# Side-chain swaps in a nanobody against an EthD domain-containing protein

The target is an EthD domain-containing protein from Actinomycetota.

Target sequence: MVRAIVLYEQEPDAARYEQHVELCRKVPGGTFRHGKIFGAPMGEPPYRHYAEWEWPDMDAFKAAARSEEFMATGKDAMEMGGKLSVMFADVA

Starting nanobody, numbered sequentially along the chain: QLQLVESGGGLVQAGGSMRLSCAASRNTFFDPVGWHRQAPGKQRELVAKIVLGWIIYADSVKGRFTISRDNTKNTVYLQMNSLKVEDTAVYYCAALVIGEREYYWGQGTQVTVSS

Structure prediction before any mutation:
Amino acid sequence: MVRAIVLYEQEPDAARYEQHVELCRKVPGGTFRHGKIFGAPMGEPPYRHYAEWEWPDMDAFKAAARSEEFMATGKDAMEMGGKLSVMFADVA
Amino acid sequence: QLQLVESGGGLVQAGGSMRLSCAASRNTFFDPVGWHRQAPGKQRELVAKIVLGWIIYADSVKGRFTISRDNTKNTVYLQMNSLKVEDTAVYYCAALVIGEREYYWGQGTQVTVSS
């Protein structure tokens, strides 16, 4: 399993983010999940919102990466703004 | 296996501009690519990277630096404007080859900003 993980340092504007989510769900071959980070056991959480795609393998990820749908999510994220981190991971 | 070669560094006055180039020895157009820098006595830090249409900048360079990619030339650029003495560092090009799960680094290019 391959994941793309997106962490937001600030909660995005709710109405604007719903538009972004609609684009994210169109990305082919994978499952999109997202949610609010509601806390941490000690202090303030460093991130406020979480999103991910999960693909069954690297070939599925590469196919999605070439899609217009995935490119659109990148453009939309830049237009939406805010501080975010993007990471890739294997799921054991 | 992947070679990254930086160029375009040198000496520039504060307030000036400079463009760095990173030539890749093979196609990396889907792989995350970007620039890091290391000032003397400091840890290497991210400057800017491209991740599949997502562009991420360090706060210290946002609005002054622009990263871009020319896939026809396998080259990544860093346009640096409004340079400050604090931008003095060795700048490294880096790529994560996702299929290999490996990072590759260039040898670096020195950028020196004089007051």

All structures and binding effects described here are predicted by computation, and none is measured in a laboratory.

## G53D/I55P/R101Y

In the binder's CDR2, G53 grazes target M71, G74, K75 and M78, and I55 rests on M78. In CDR3, R101 forms a salt bridge with target D90. Owing to G53D/I55P/R101Y, the complex is predicted to weaken, and the starting design remains the current lead.

The mutant has no reliable modelled placement. Tyrosine cannot keep the salt bridge and proline may distort CDR2, but the swaps cannot be judged separately.

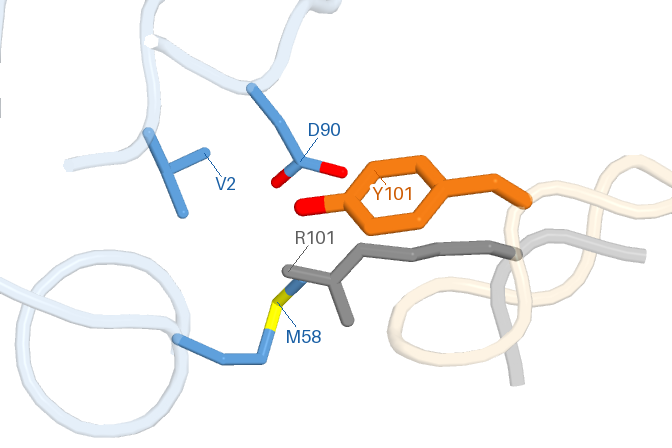
R101Y, laid onto the earlier design's pose near target V2, M58 and D90, with the old side chain gray, the new one orange and target residues blue. The close-ups each come from a single predicted structure, whose polar contacts are dashed; the text counts only contacts that most of the models share.

## F30S/I55L/L96V

F30 in the binder's CDR1 lies against the target's helical A65 and R66, I55 meets target M78, and L96 in CDR3 brushes target F88. The predicted effect of F30S/I55L/L96V on binding is detrimental.

No dependable structure emerges. Two swaps are conservative, so the loss of nonpolar surface at position 30 is a plausible, unproven cause.

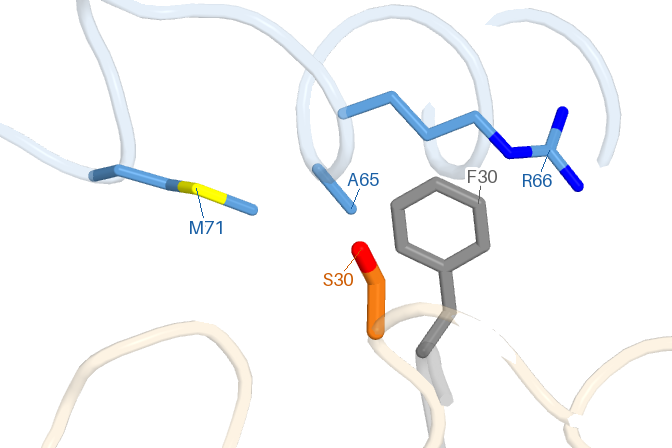
F30S beside target A65, R66 and M71.

## L96Q/I98V

Both swaps fall in the binder's CDR3, where L96 just reaches target F88 and I98 leans on target M58 and F61. When you put L96Q/I98V into the binder, predicted affinity for the target falls.

The new contacts are uncertain. A polar amide near an aromatic ring, together with a shorter side chain at 98, may cover this hydrophobic patch less well.

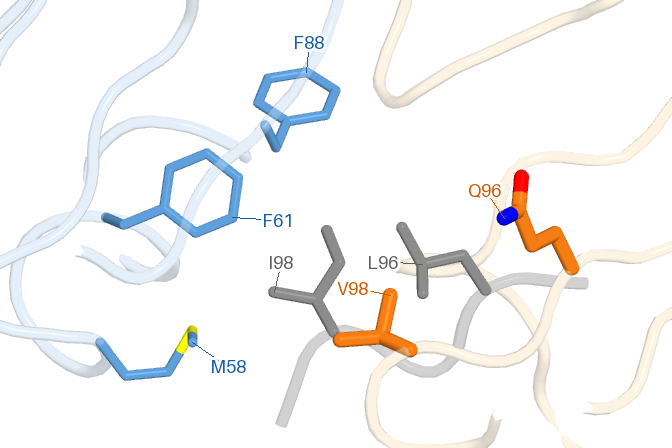
I98V and L96Q with target M58, F61 and F88.

## F30W/I55F

This mutant enlarges two binder side chains: F30, which touches target A65 and R66, and I55, which touches target M78. Owing to F30W/I55F, the modelled complex weakens.

The binder cannot be placed with confidence. Both positions face helix surfaces, which may lack room for bulkier rings.

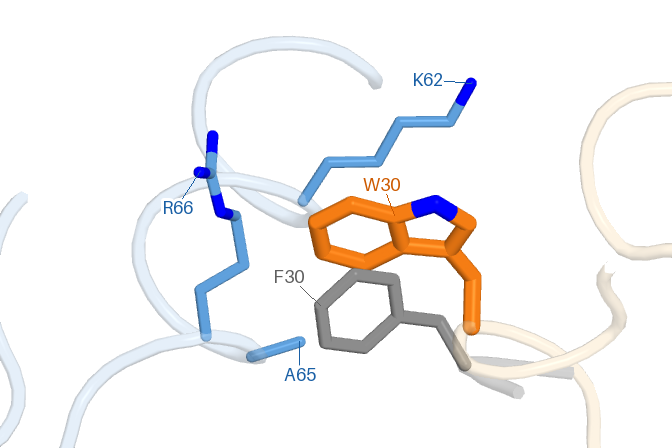
F30W next to target K62, A65 and R66.

## L52T/I98L

Binder L52, in CDR2, sits among target F61, A65, F70 and F88, while I98 contacts target M58 and F61. The computed effect of L52T/I98L on binding is favorable, and this mutant becomes the current lead.

L98 keeps the same partners, whereas T52 only skims A65 and F70. Nearby, binder W54 gains contact with target F70 and a hydrogen bond to target T73. A smaller residue at 52 may let the tryptophan settle better, although I98L could also contribute.

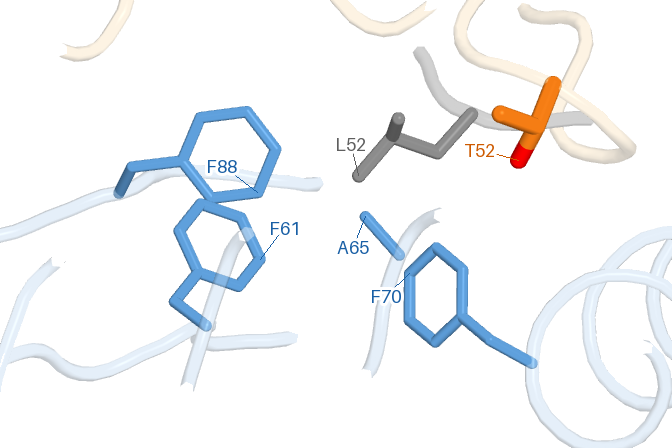
L52T among target F61, A65, F70 and F88.

## K49W

K49, at the start of the binder's CDR2, makes only glancing contact with V86 on a target strand. When you put K49W into the binder, affinity for the target is predicted to rise, and the swap joins the current lead.

W49 now lies against V86, and binder F30 picks up target K62. A broad indole probably suits the nonpolar valine better than a flexible, charged lysine does.

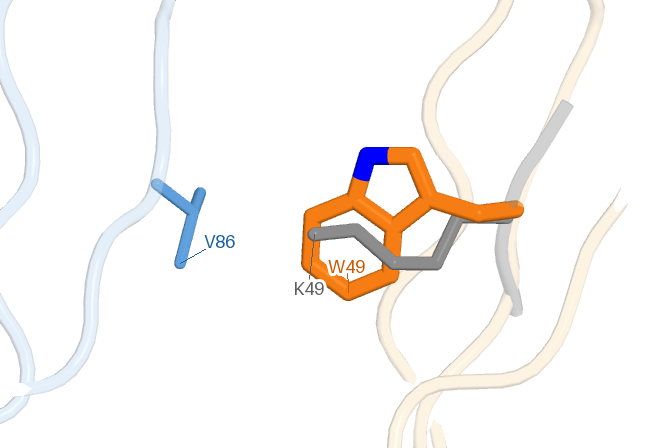
K49W beside target V86.

## W54E

Binder W54 reaches from CDR2 between a target helix (F70, T73, G74, A77) and target strands (W53, L84, V86), and hydrogen-bonds to T73. Owing to W54E, the complex is expected to weaken greatly.

No trustworthy arrangement is found. Glutamate removes the large ring and brings a charge to a mostly nonpolar pocket, where shedding water is likely to be costly.

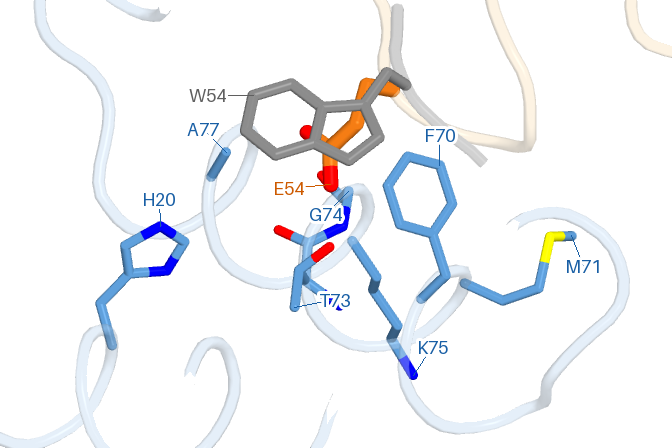
W54E, laid onto the earlier design's pose, with target H20, F70, M71, T73, G74, K75 and A77.

## G53F

Binder G53 has no side chain and lightly touches M71, G74 and K75 on the target helix. The predicted effect of G53F on binding is about neutral, so the current lead keeps glycine.

F53 rests on M71, but binder W54 loses its contact with target L84. The gain at the rim may be offset by poorer seating in the pocket.

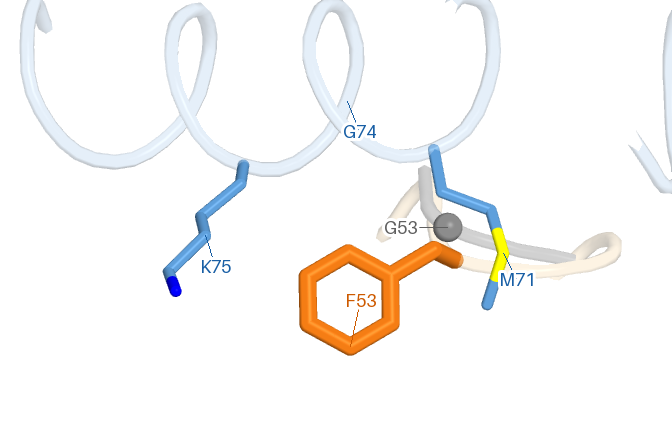
G53F near target M71, G74 and K75.

## L98T

Binder L98 covers a hydrophobic patch made of target M58, F61 and F88. When you put L98T into the binder, computed affinity for the target falls.

T98 holds on to M58 but loses both aromatic rings. Threonine is shorter and carries a hydroxyl, which probably makes it a poor match for this oily surface.

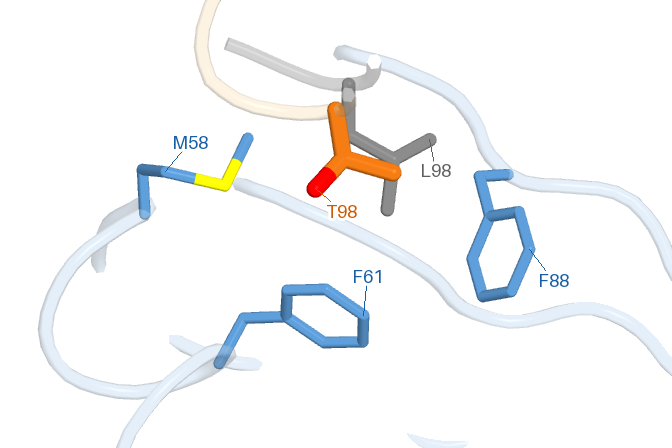
L98T facing target M58, F61 and F88.

## G53K/W54T/G99L

Binder G53 borders target M71, G74 and K75, W54 fills the pocket between helix and strands, and G99 in CDR3 grazes target M58. Owing to G53K/W54T/G99L, the predicted complex weakens sharply.

The mutant's position on the target is unresolved. Threonine would leave much of the pocket empty, though replacing two glycines may also strain the loops.

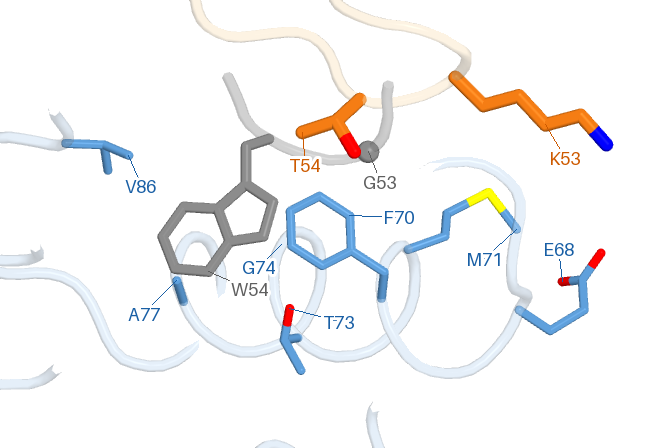
W54T and G53K with target E68, F70, M71, T73, G74, A77 and V86.

## T52L/L98T

Binder T52 now rests on target A65, and L98 on target M58, F61 and F88. The modelled effect of T52L/L98T on binding is strongly detrimental.

L52 regains target F61, F70 and F88, while T98 retains only F61. Binder W54 adds target V6, and binder F30 loses target K62. The drop exceeds that of L98T alone, suggesting that leucine at 52 is a liability despite its wider reach, perhaps through crowding.

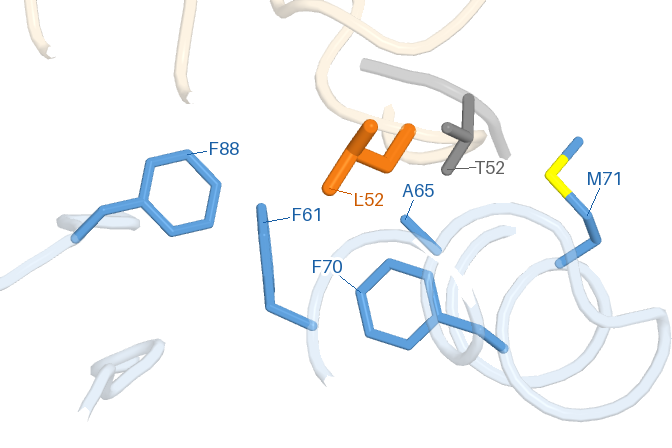
T52L among target F61, A65, F70, M71 and F88.

## F30N/P32R/L98F

In the binder's CDR1, F30 lies along target K62, A65 and R66, and P32 sits on target F88. Binder L98 shares F88 and also meets target M58 and F61. When you put F30N/P32R/L98F into the binder, expected affinity falls steeply.

No reliable structure shows why. An amide and a charge replace nonpolar side chains, and a rigid ring may overfill the space at 98, so any of the swaps could contribute.

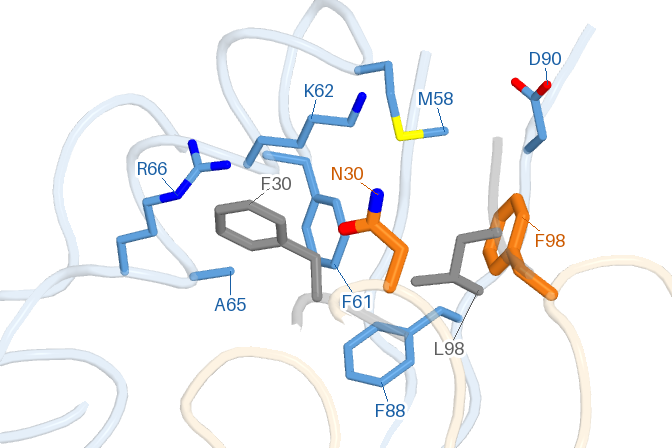
L98F and F30N with target M58, F61, K62, A65, R66, F88 and D90.

## W54F

The indole of binder W54 spans target W53, F70, T73, G74, A77, L84 and V86, with a hydrogen bond to T73. Owing to W54F, the complex is computed to weaken.

F54 keeps only G74 and A77, and binder F30 loses target A65. Phenylalanine has a smaller ring and no NH to donate, so aromatic character alone appears insufficient here.

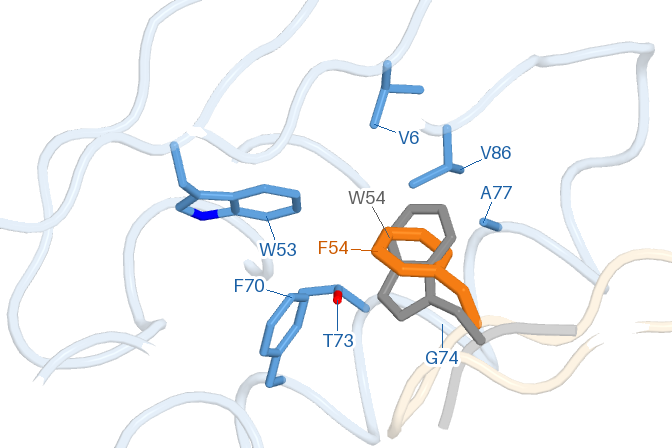
W54F among target V6, W53, F70, T73, G74, A77 and V86.

## W54V/I56T

Binder W54 occupies the pocket, and its CDR2 neighbor I56 leans on target L84. The predicted effect of W54V/I56T on binding is severely detrimental.

The mutant finds no convincing placement. Given the earlier single swaps at 54, valine's inability to fill the pocket is the likelier cause, although I56T is not tested alone.

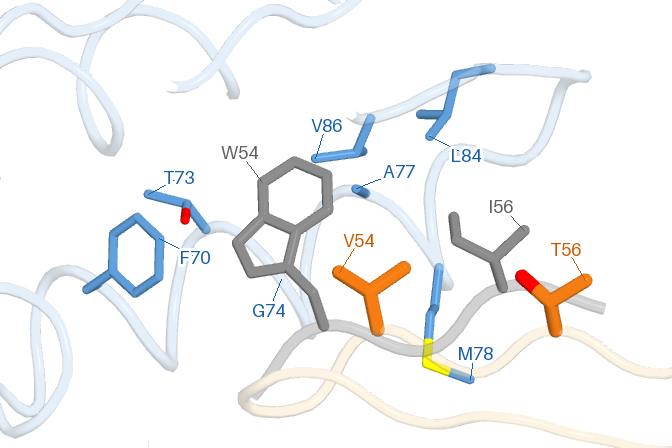
W54V and I56T with target F70, T73, G74, A77, M78, L84 and V86.

## W49L/G53R/W54Q

Within the binder's CDR2, W49 covers target V86, G53 skims target M71, G74 and K75, and W54 sits in the pocket. When you put W49L/G53R/W54Q into the binder, modelled affinity drops far below that of the current lead.

The new contacts cannot be assigned. Removing both tryptophans probably sacrifices too much nonpolar surface, and arginine near target K75 may add repulsion.

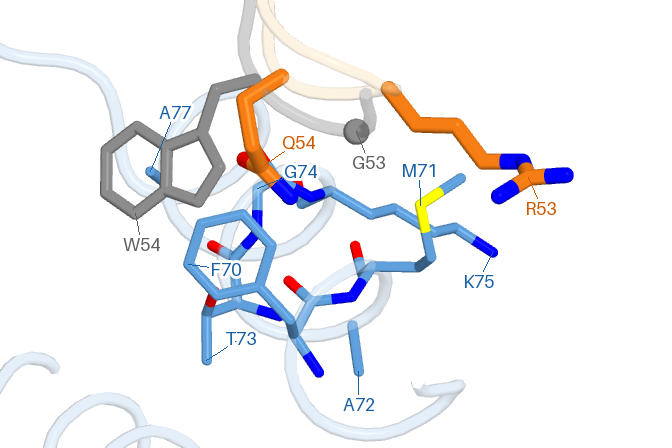
W54Q and G53R, laid onto the earlier design's pose, with target F70, M71, A72, T73, G74, K75 and A77.

## F30V/I55L/L98V

Binder F30 contacts target K62, A65 and R66, I55 contacts target M78, and L98 contacts target M58, F61 and F88. Owing to F30V/I55L/L98V, the complex is predicted to strengthen, and all three swaps enter the current lead.

V30 keeps A65 and R66, L55 keeps M78, and V98 keeps M58 and F61. No new partner appears, so the contacts do not explain the gain. L55 and V98 each also occur in an earlier losing mutant, which suggests that the accompanying residues matter.

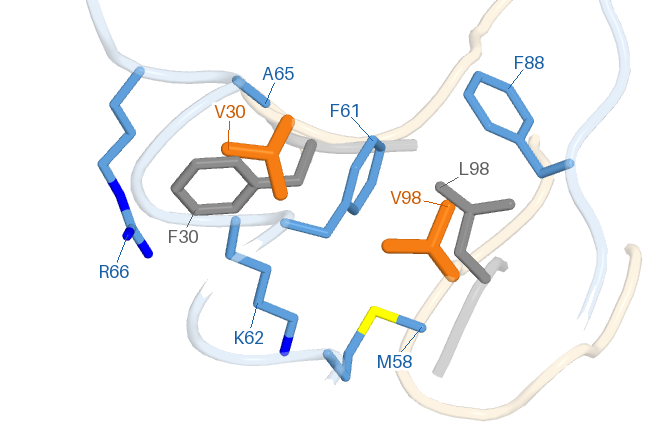
F30V and L98V with target M58, F61, K62, A65, R66 and F88.

## G99P/R101T

In the binder's CDR3, G99 brushes target M58 and K62, and R101 pairs with the negative charge of target D90. The expected effect of G99P/R101T on binding is highly detrimental.

The bound arrangement is uncertain. Threonine cannot form the salt bridge, and proline restricts a previously flexible backbone, so either or both may be responsible.

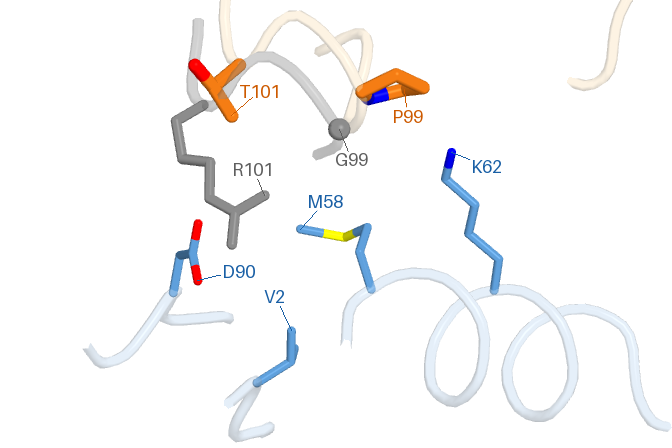
R101T and G99P near target V2, M58, K62 and D90.

## P32Y/T52M/G53E

Binder P32 sits on target F88, T52 sits on target A65, and G53 lies just within reach of target M71, G74 and K75. When you put P32Y/T52M/G53E into the binder, predicted affinity falls sharply.

The binder shifts, with Y32 on F88, M52 on target R66 and E53 on M71. Binder W54, L96 and R101 gain target M78, F88 and M58, respectively. However, binder V30 leaves A65 and R66, and W54 loses target W53. The three larger side chains seem to push the binder into a poorer fit.

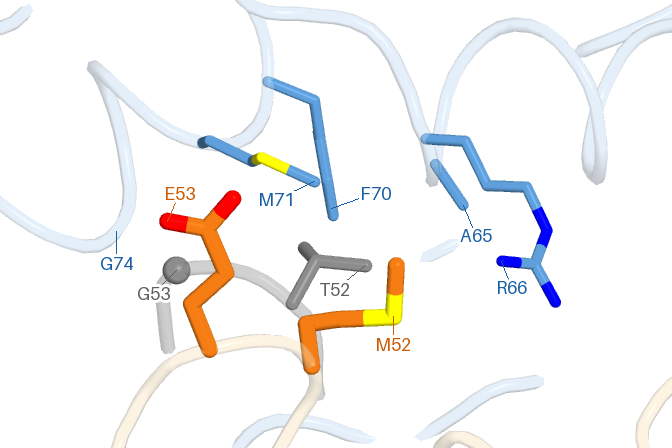
T52M and G53E with target A65, R66, F70, M71 and G74.

## T52V/I56T/E100R

Binder T52 touches target A65 and I56 touches target L84, while E100 in CDR3 has no lasting partner on the target. Owing to T52V/I56T/E100R, the modelled complex strengthens, and this mutant becomes the current lead.

V52 reaches target A65, F70 and M71, whereas neither T56 nor R100 makes a persistent contact. Binder W49 picks up L84, and W54 trades target V86 for V6 and H20. Framework D59 of the binder loses its close packing with target K83 but keeps their salt bridge.

Valine is about the size of threonine, with a methyl in place of the hydroxyl, and plausibly suits these nonpolar neighbors better. The other two swaps may still act indirectly.

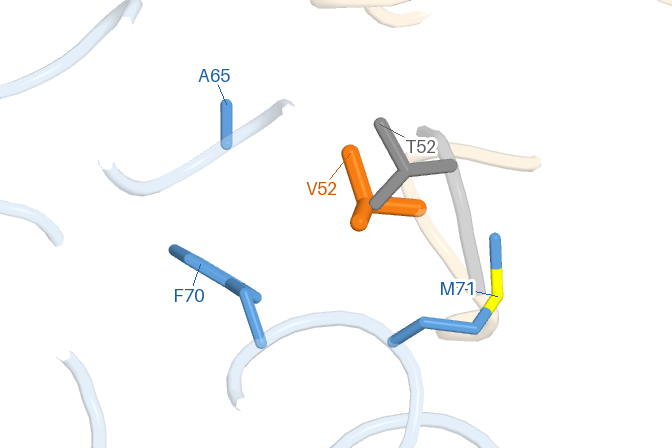
T52V beside target A65, F70 and M71.

## The resulting design: F30V/K49W/L52V/I55L/I56T/I98V/E100R

This last lead is the best design overall. It is predicted to bind far better than the starting nanobody, and its interface is modelled with confidence.

Final sequence: QLQLVESGGGLVQAGGSMRLSCAASRNTFVDPVGWHRQAPGKQRELVAWIVVGWLTYADSVKGRFTISRDNTKNTVYLQMNSLKVEDTAVYYCAALVVGRREYYWGQGTQVTVSS

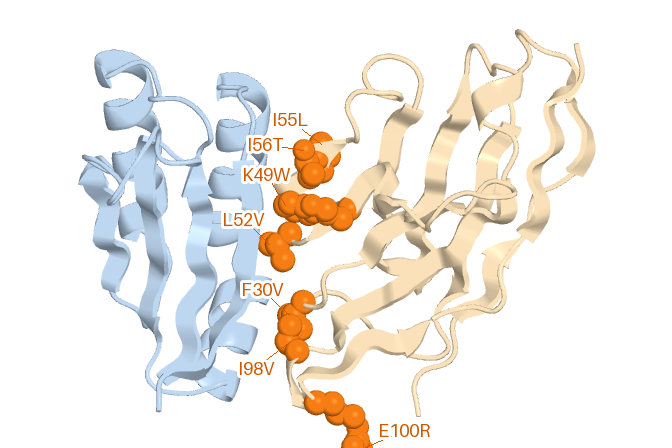
The whole final complex, with the target pale blue, the binder pale orange and the side chains that differ from the start as orange spheres.

## What this target wants from a binder

Above all, the predictions favor tryptophan at binder position 54. It fills a pocket lined by target V6, H20, W53, F70, T73, G74, A77 and L84, and hydrogen-bonds to T73. Every mutant that replaces it fares worse, even with phenylalanine. A second tryptophan, at 49, helps as a single swap and ends up covering target L84 and V86.

Around these rings, the predictions favor compact nonpolar side chains on the binder. V52 meets target A65, F70 and M71, V98 meets M58 and F61, and V30 lies along K62, A65 and R66. L55 covers target M78, and P32 covers target F88. Most of the evidence for these choices comes from combined swaps, so it supports the set more firmly than any one member. The best design also retains salt bridges from binder R101 to target D90 and from binder D59 to target K83, though neither is tested in isolation.

The clearest things to avoid are a smaller or charged residue at 54 and a polar one such as threonine at 98. Longer side chains at 52, polar or very bulky ones at 30, and replacements of P32, G99 or R101 also accompany poorer predictions, while a ring at 53 brings no net gain. Added contacts alone do not ensure better predicted binding, and the favored designs are those whose side chains fit together around a well-seated W54.